The target was the PRC barrel domain of ribosome maturation factor RimM from Nostoc sp.

Target sequence: GEDEYHVVDLIGMEVFLQASGDLVGAVVDVIPAGNDLLEVSLHEPVTSDKKPKTVLIPFVKAIAPVVDLQTRRIEITPPPGL

Starting binder sequence: MSEEETLRALGEFTREMTPLLVEMLRLVAENGSEEDVDRVYDEAKRVVKSYVRKFENVEGELRRAFDELVDFFAHSFFTAWMKWKAQQ

The predicted pose of the binder on its target:
């Protein structure tokens, strides 16, 4: 159903900071441990001379409160306790 | 894995991840370079992925312990990375 998250549905979704709307990157993998981890390939300017990189984002409501499969968008917020 | 091997693997995971987290926290405190942050984070990701594969068939309390460790380290690394990013 629409409320279920399969790995194939998450791959390619764009990740945005909830507060600013800034693009963080796109999901390239899901790592199955604990609450699961989104592996997100970071958005870089085209002219950047830096190599592509990824970060692991805990897939929990506190960090990723919005997952919208219709618009292919995930919104994240800073982890609690910072 | 046997129970004994699983217990040893839990210890090994912690021993590999802790110094990486300490270094990441040092880089945040010192506003370290992106090259250094990327290197530490890449190694942390490699270790996590390696142990996720190693534990894929582990169940019960030992699996829960592993999951809790992954949750702790992943949360700590992501929090540190966000803090470092905000300094840039």
């Amino acid at each position: 159903g629409e409320d279920e998250y399969h790995v194939v549905d998450l791959i390619g979704m764009e990740v945005f900071l909830q507060a600013s709307g800034d693009l963080v990157g796109a999901v390239v993998d899901v790592i199955p441990a604990g609450n699961d981890l989104l592996e997100v390939s970071l958005h870089e300017p085209v002219t950047s001379d830096k190599k592509p990189k990824t970060v692991l984002i805990p897939f929990v409501k506190a960090i990723a409160p919005v997952v919208d499969l219709q618009t292919r968008r995930i919104e994240i917020t800073p982890p609690p306790g910072l | 894995m046997s129970e004994e091997e699983t217990l040893r693997a839990l210890g090994e995971f912690t021993r590999e991840m802790t110094p990486l987290l300490v270094e990441m926290l040092r880089l945040v405190a010192e506003n370290g370079s992106e090259e250094d942050v990327d290197r530490v984070y890449d190694e942390a990701k490699r270790v996590v992925k390696s142990y996720v594969r190693k534990f894929e068939n582990v169940e019960g309390e030992l699996r829960r312990a592993f999951d809790e460790l992954v949750d702790f380290f992943a949360h700590s690394f992501f929090t540190a990375w966000m803090k470092w990013k905000a300094q840039q």

All structures and binding outcomes described here were computed, and none came from an experiment.

The first variant combined D67R, D71S and T79W in binder helix 3 and came out far behind the starting design in the prediction. R67 and S71 each gave up a hydrogen bond to the backbone of the target's G34–N35 loop, although S71 still bonded to N35. W79 extended its position's contact from target L82 to target P79 and G81, which apparently did not compensate. The starting design remained the template.

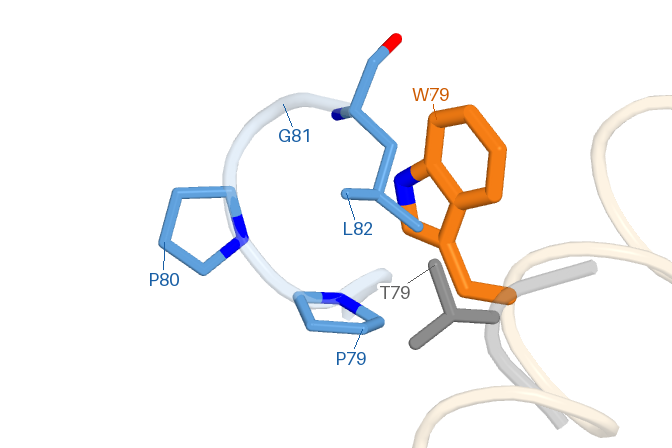
T79W beside target P79, G81 and L82, with the old side chain in gray, the new one in orange and target residues in blue. Dashes in these pictures mark polar contacts in a single prediction; the text counts only contacts that most of the models share.

Y41L, D67Y and H75F gave a slight predicted gain. Whereas H75 had touched only target P79, F75 also reached target P58, V60 and I63, a nonpolar patch suited to a phenyl ring. Y67 lay against target A33 and G34. Hydrogen bonds from binder positions 41 and 67 to the target backbone were lost, perhaps offsetting part of the added packing. This variant became the template.

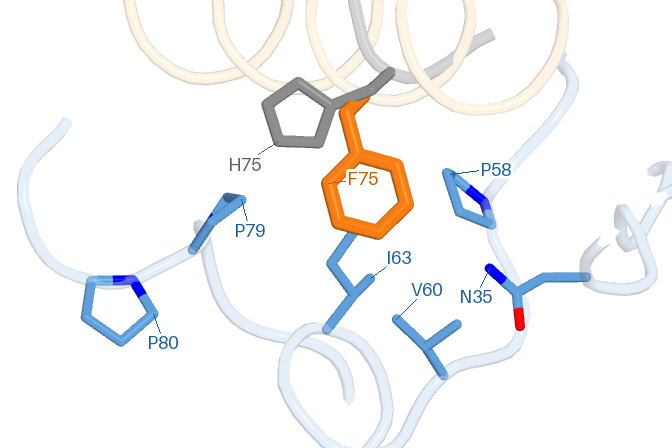
H75F among target P58, V60, I63 and P79.

With L41Y, Y67F and A74I, the modelled interface deteriorated sharply. Y41, in helix 2, recovered its hydrogen bond to the backbone of target L56, and F67 kept the tyrosine's contacts. I74 pressed against target L37, L56 and P58, where alanine had made little contact, while binder D71 lost its bond to target N35. Crowding by the branched isoleucine was a possible cause, but it was not tested alone.

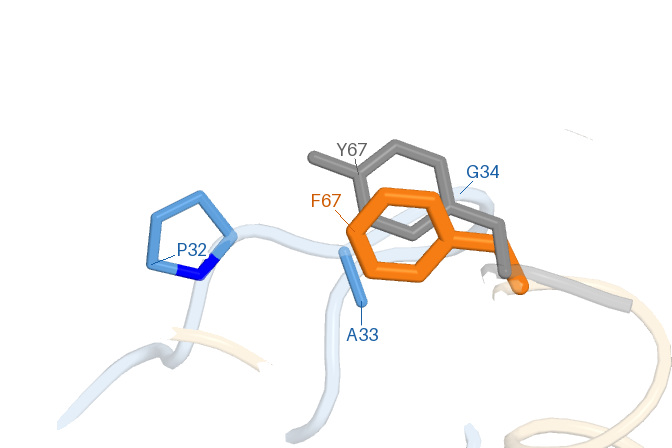
Y67F next to target P32, A33 and G34.

The variant carrying D38E, V48L, Y67D and K83E ranked level with the template and was not adopted. L48 added contact with target L37, and D67 exchanged packing against target A33 for a hydrogen bond to the backbone of G34. However, E38 lacked the salt bridge to target K53, and E83 no longer rested on target L82. These gains and losses may have cancelled.

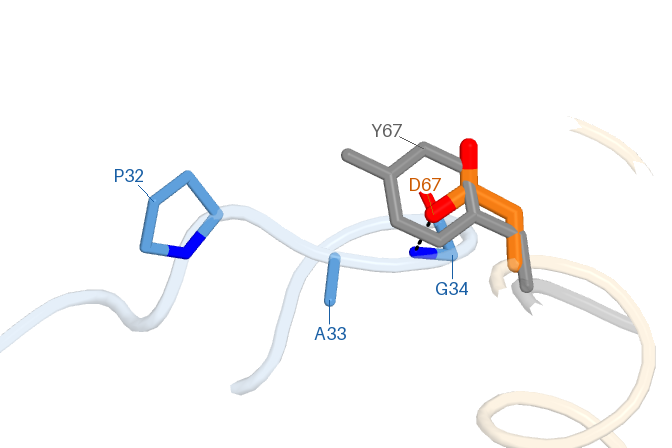
Y67D alongside target P32, A33 and G34.

Predicted affinity was lower with Y67N, F75I and F78W. Of the four target residues that F75 had covered, I75 retained only P58. The larger W78 reached the same target residues as phenylalanine, and N67 hydrogen-bonded to the backbone of target G34. Reduced coverage of the nonpolar patch by position 75 was the most plausible cost.

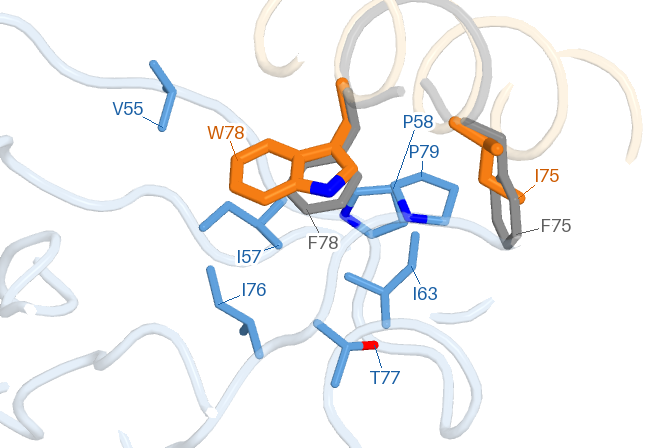
F78W and F75I with target I57, P58, I63, I76 and P79.

K45A, V48I and W81H came out ahead in the prediction and were carried forward. In helix 2, A45 gave up the lysine's hydrogen bonds to target T54 but, like I48, stayed against target L56. Nearby, binder D38, L41 and D42 gained contact with target L42, V55 and K53, respectively, suggesting that a small residue at position 45 let the helix settle against this strand. H81 only grazed target V55, where tryptophan had covered both V55 and L42, so the gain may have come despite that substitution.

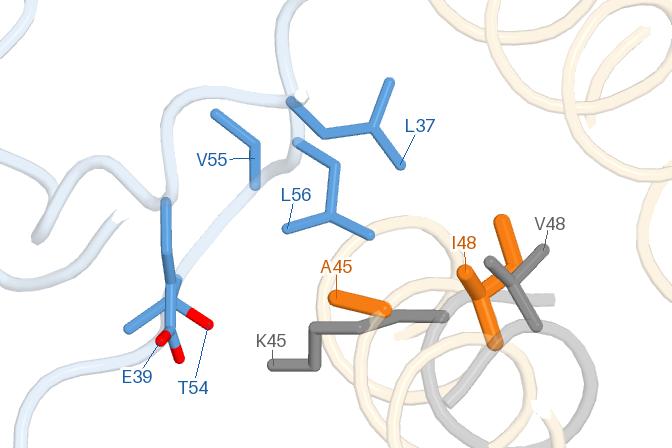
K45A and V48I facing target L37, T54, V55 and L56.

The modelled interface improved with E68G, D71N, F78Y and H81W. Y78 kept all the packing of phenylalanine and added a hydrogen bond to the backbone of target T77, a good use of a hydroxyl at the edge of a nonpolar site. W81 spread across target V24, L42, V55 and I57. N71 bonded to the backbone of target A33 instead of N35, and position 68 had no lasting contact before or after. The two aromatic residues were the likeliest contributors, although neither was isolated. All four substitutions entered the template.

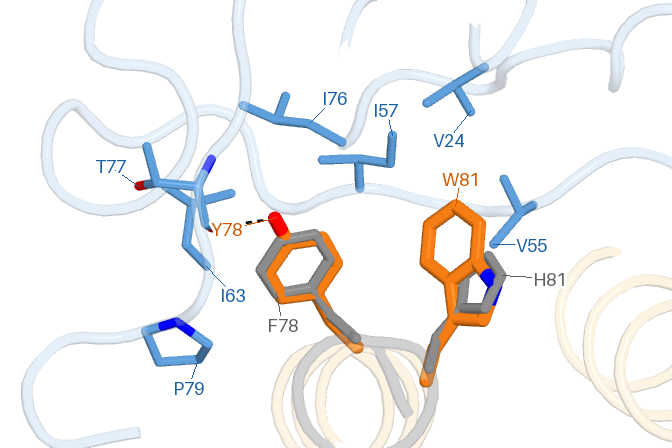
F78Y and H81W with target V24, V55, I57, I76 and T77.

R39E, L41D and K83D produced a predicted loss. D41 traded nonpolar contact with target V55 for a salt bridge to K53, while positions 39 and 83 lost their marginal contacts. Binder E34 also came close to the like-charged target E44. An exposed ion pair may have been too little return for the lost packing and extra negative charge.

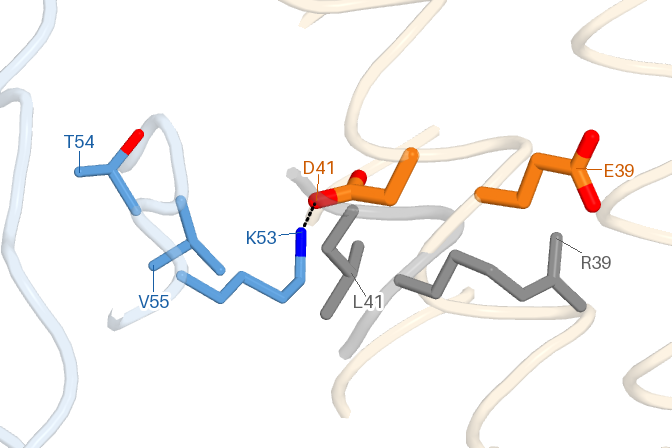
L41D and R39E near target K53, T54 and V55.

A variant with R39E, Y78M, M82K and K85F ranked worse than the template. M78 still met target I57, P58 and I63 but lost I76, T77 and P79, along with the backbone hydrogen bond. K82 kept only target P78, whereas methionine had also reached L17 and P79. F85 stayed on target L17, and a new salt bridge from E39 to target K53 apparently could not make up for the thinner hydrophobic packing.

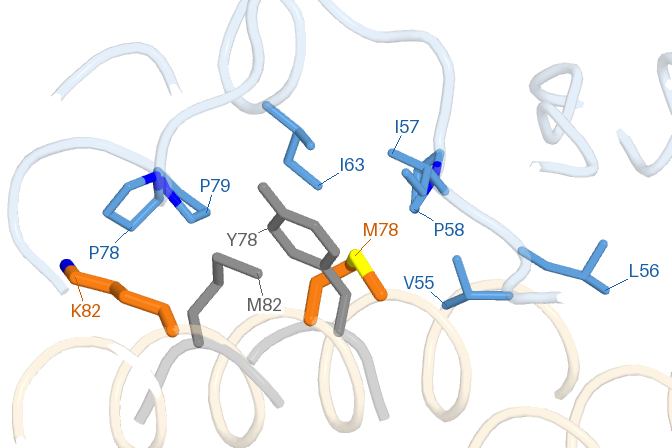
Y78M and M82K beside target I57, P58, I63, P78 and P79.

D38E, Y78I and M82L left the design slightly behind in the prediction. Like methionine, I78 reached only target I57, P58 and I63 and had no hydroxyl to offer the backbone. Binder L82 preserved nonpolar contact at target T77 and P78, and E38 gained a hydrogen bond to target H43, either of which may have softened the loss.

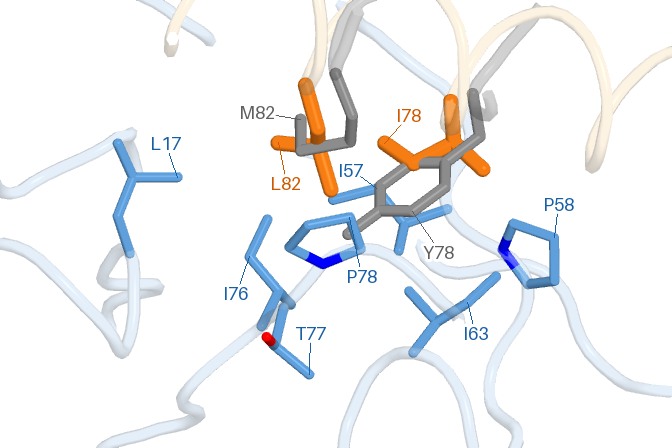
Y78I and M82L among target I57, P58, I63, T77 and P78.

Combining I48V, V70Y, F75G and Y78I caused a large predicted loss. The binder could not be placed reliably on the target, so its new contacts were unknown. The substitutions removed both rings that had covered the surface around target P58 and I63, introduced a helix-destabilizing glycine, and put a bulky residue where V70 had met target A33. Any of these could have contributed.

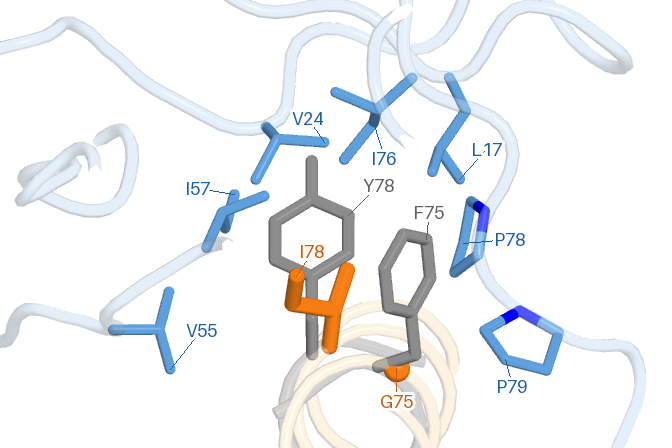
Y78I and F75G near target V55, I57, I76 and P79, with the old binder superimposed on the new pose.

Y67F, N71T and T79W lowered the predicted affinity. F67 stayed on target A33 and G34 but no longer reached P32, and T71 lost the hydrogen bond to the backbone of target A33. W79 touched target P79 and L82, just as threonine had. The result was consistent with a looser hold on the target's P32–G34 segment.

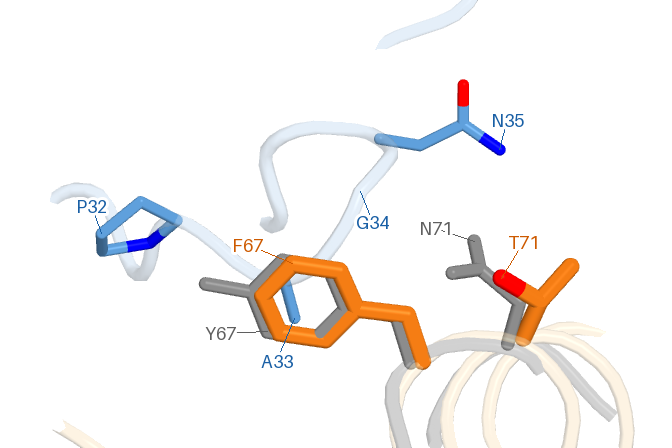
Y67F and N71T along target P32, A33, G34 and N35.

The modelled interface deteriorated with D42S, A44N, S50K and F75V. S42 preserved the aspartate's contacts with target K53 and T54, and positions 44 and 50 remained out of steady contact. V75 kept target P58 but fell short of V60 and I63, as isoleucine had, again suggesting that this patch needed a longer reach. Binder N71 also lost its bond to target A33.

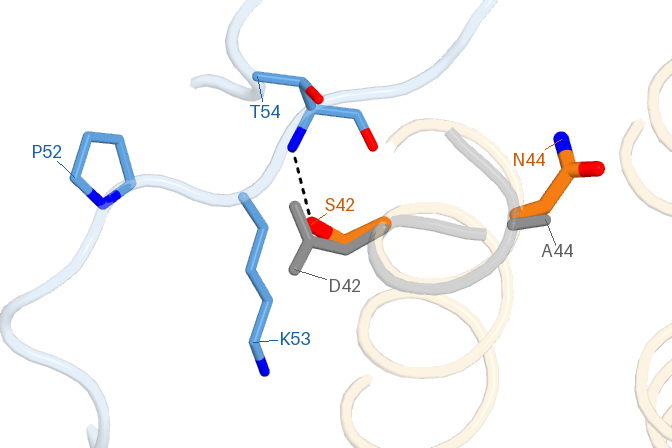
D42S and A44N with target P52, K53 and T54.

D42W, N71Y and Y78A together ranked worse. A78 only brushed the hydrophobic site that tyrosine had filled. W42 bonded to the backbone of target P52 in place of T54, and Y71 exchanged the hydrogen bond to target A33 for packing against N35, P58 and V60. These new contacts seemed insufficient to replace those given up.

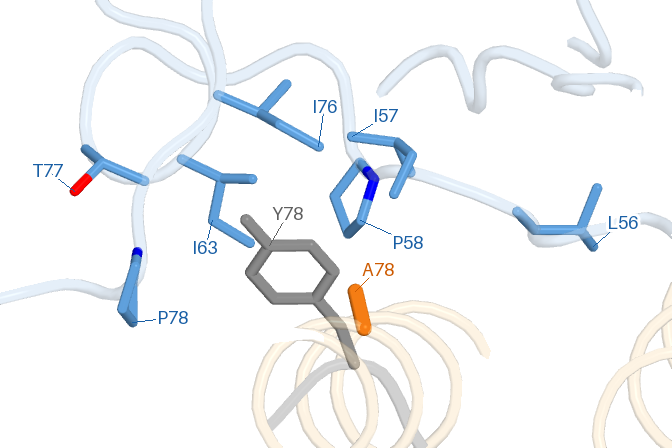
Y78A facing target L56, I57, P58, I63 and I76.

For D42Y, Y78I and W81M, predicted affinity was slightly lower. Y42 leaned on target T54 without the earlier backbone hydrogen bonds, and M81 retained only target V55. I78 lost the bond to target T77 but found nonpolar contact with V55, I57, I63 and I76. Binder E34 and D38 regained salt bridges to target K53, although the contacts did not fully explain why the cost was so small.

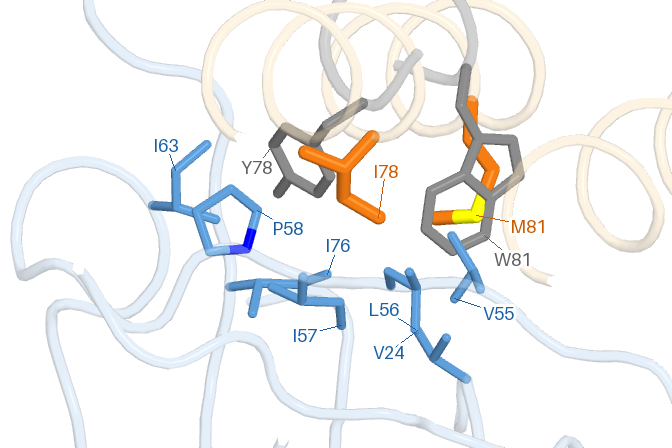
Y78I and W81M beside target V24, V55, I57, I63 and I76.

The best design overall was the seventh variant, which ranked far better than the start and had a confidently predicted interface. It carried Y41L, K45A, V48I, D67Y, E68G, D71N, H75F and F78Y, with W81 restored.

Final binder sequence: MSEEETLRALGEFTREMTPLLVEMLRLVAENGSEEDVDRVLDEAARVIKSYVRKFENVEGELRRAFYGLVNFFAFSFYTAWMKWKAQQ

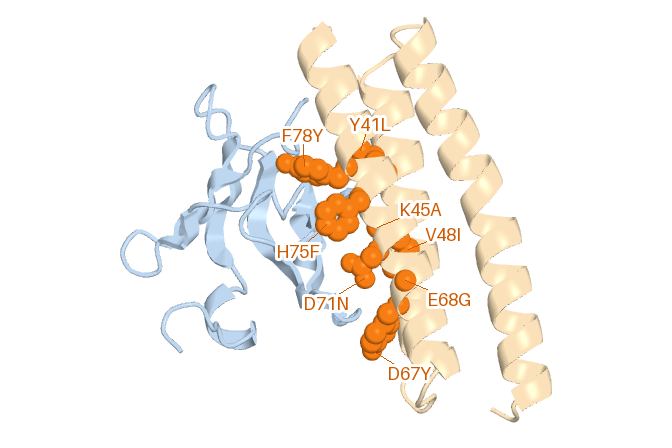
The final complex, with the target in pale blue, the binder in pale orange and side chains that differ from the start as orange spheres.

The predictions favored a binder whose helix 3 covered the target's hydrophobic surface with aromatic side chains. F75 spanned target P58, V60 and I63; Y78 filled the site around target I57 and I76 while bonding to the backbone of T77; and W81 covered target V24, L42, V55 and I57. A nonpolar residue at binder position 82 continued this face. At the target's P32–G34 segment, Y67 supplied packing and N71 a hydrogen bond, although aspartate at position 67 was tolerated in one combination. Along helix 2, the favored arrangement placed leucine at 41, a small alanine at 45 and isoleucine at 48 against target V55 and L56, with position 42 bonded to the backbone of target T54 and K49 paired with target E39.

Because substitutions were always made in groups, the cautions were also inferences. The predictions disfavored variants with smaller, nonaromatic residues at 75 or 78, although isoleucine at 78 twice accompanied only a slight loss. They also disfavored those with added bulk at 70, 74 or 79, and those that gained a salt bridge to target K53 while giving up hydrophobic packing.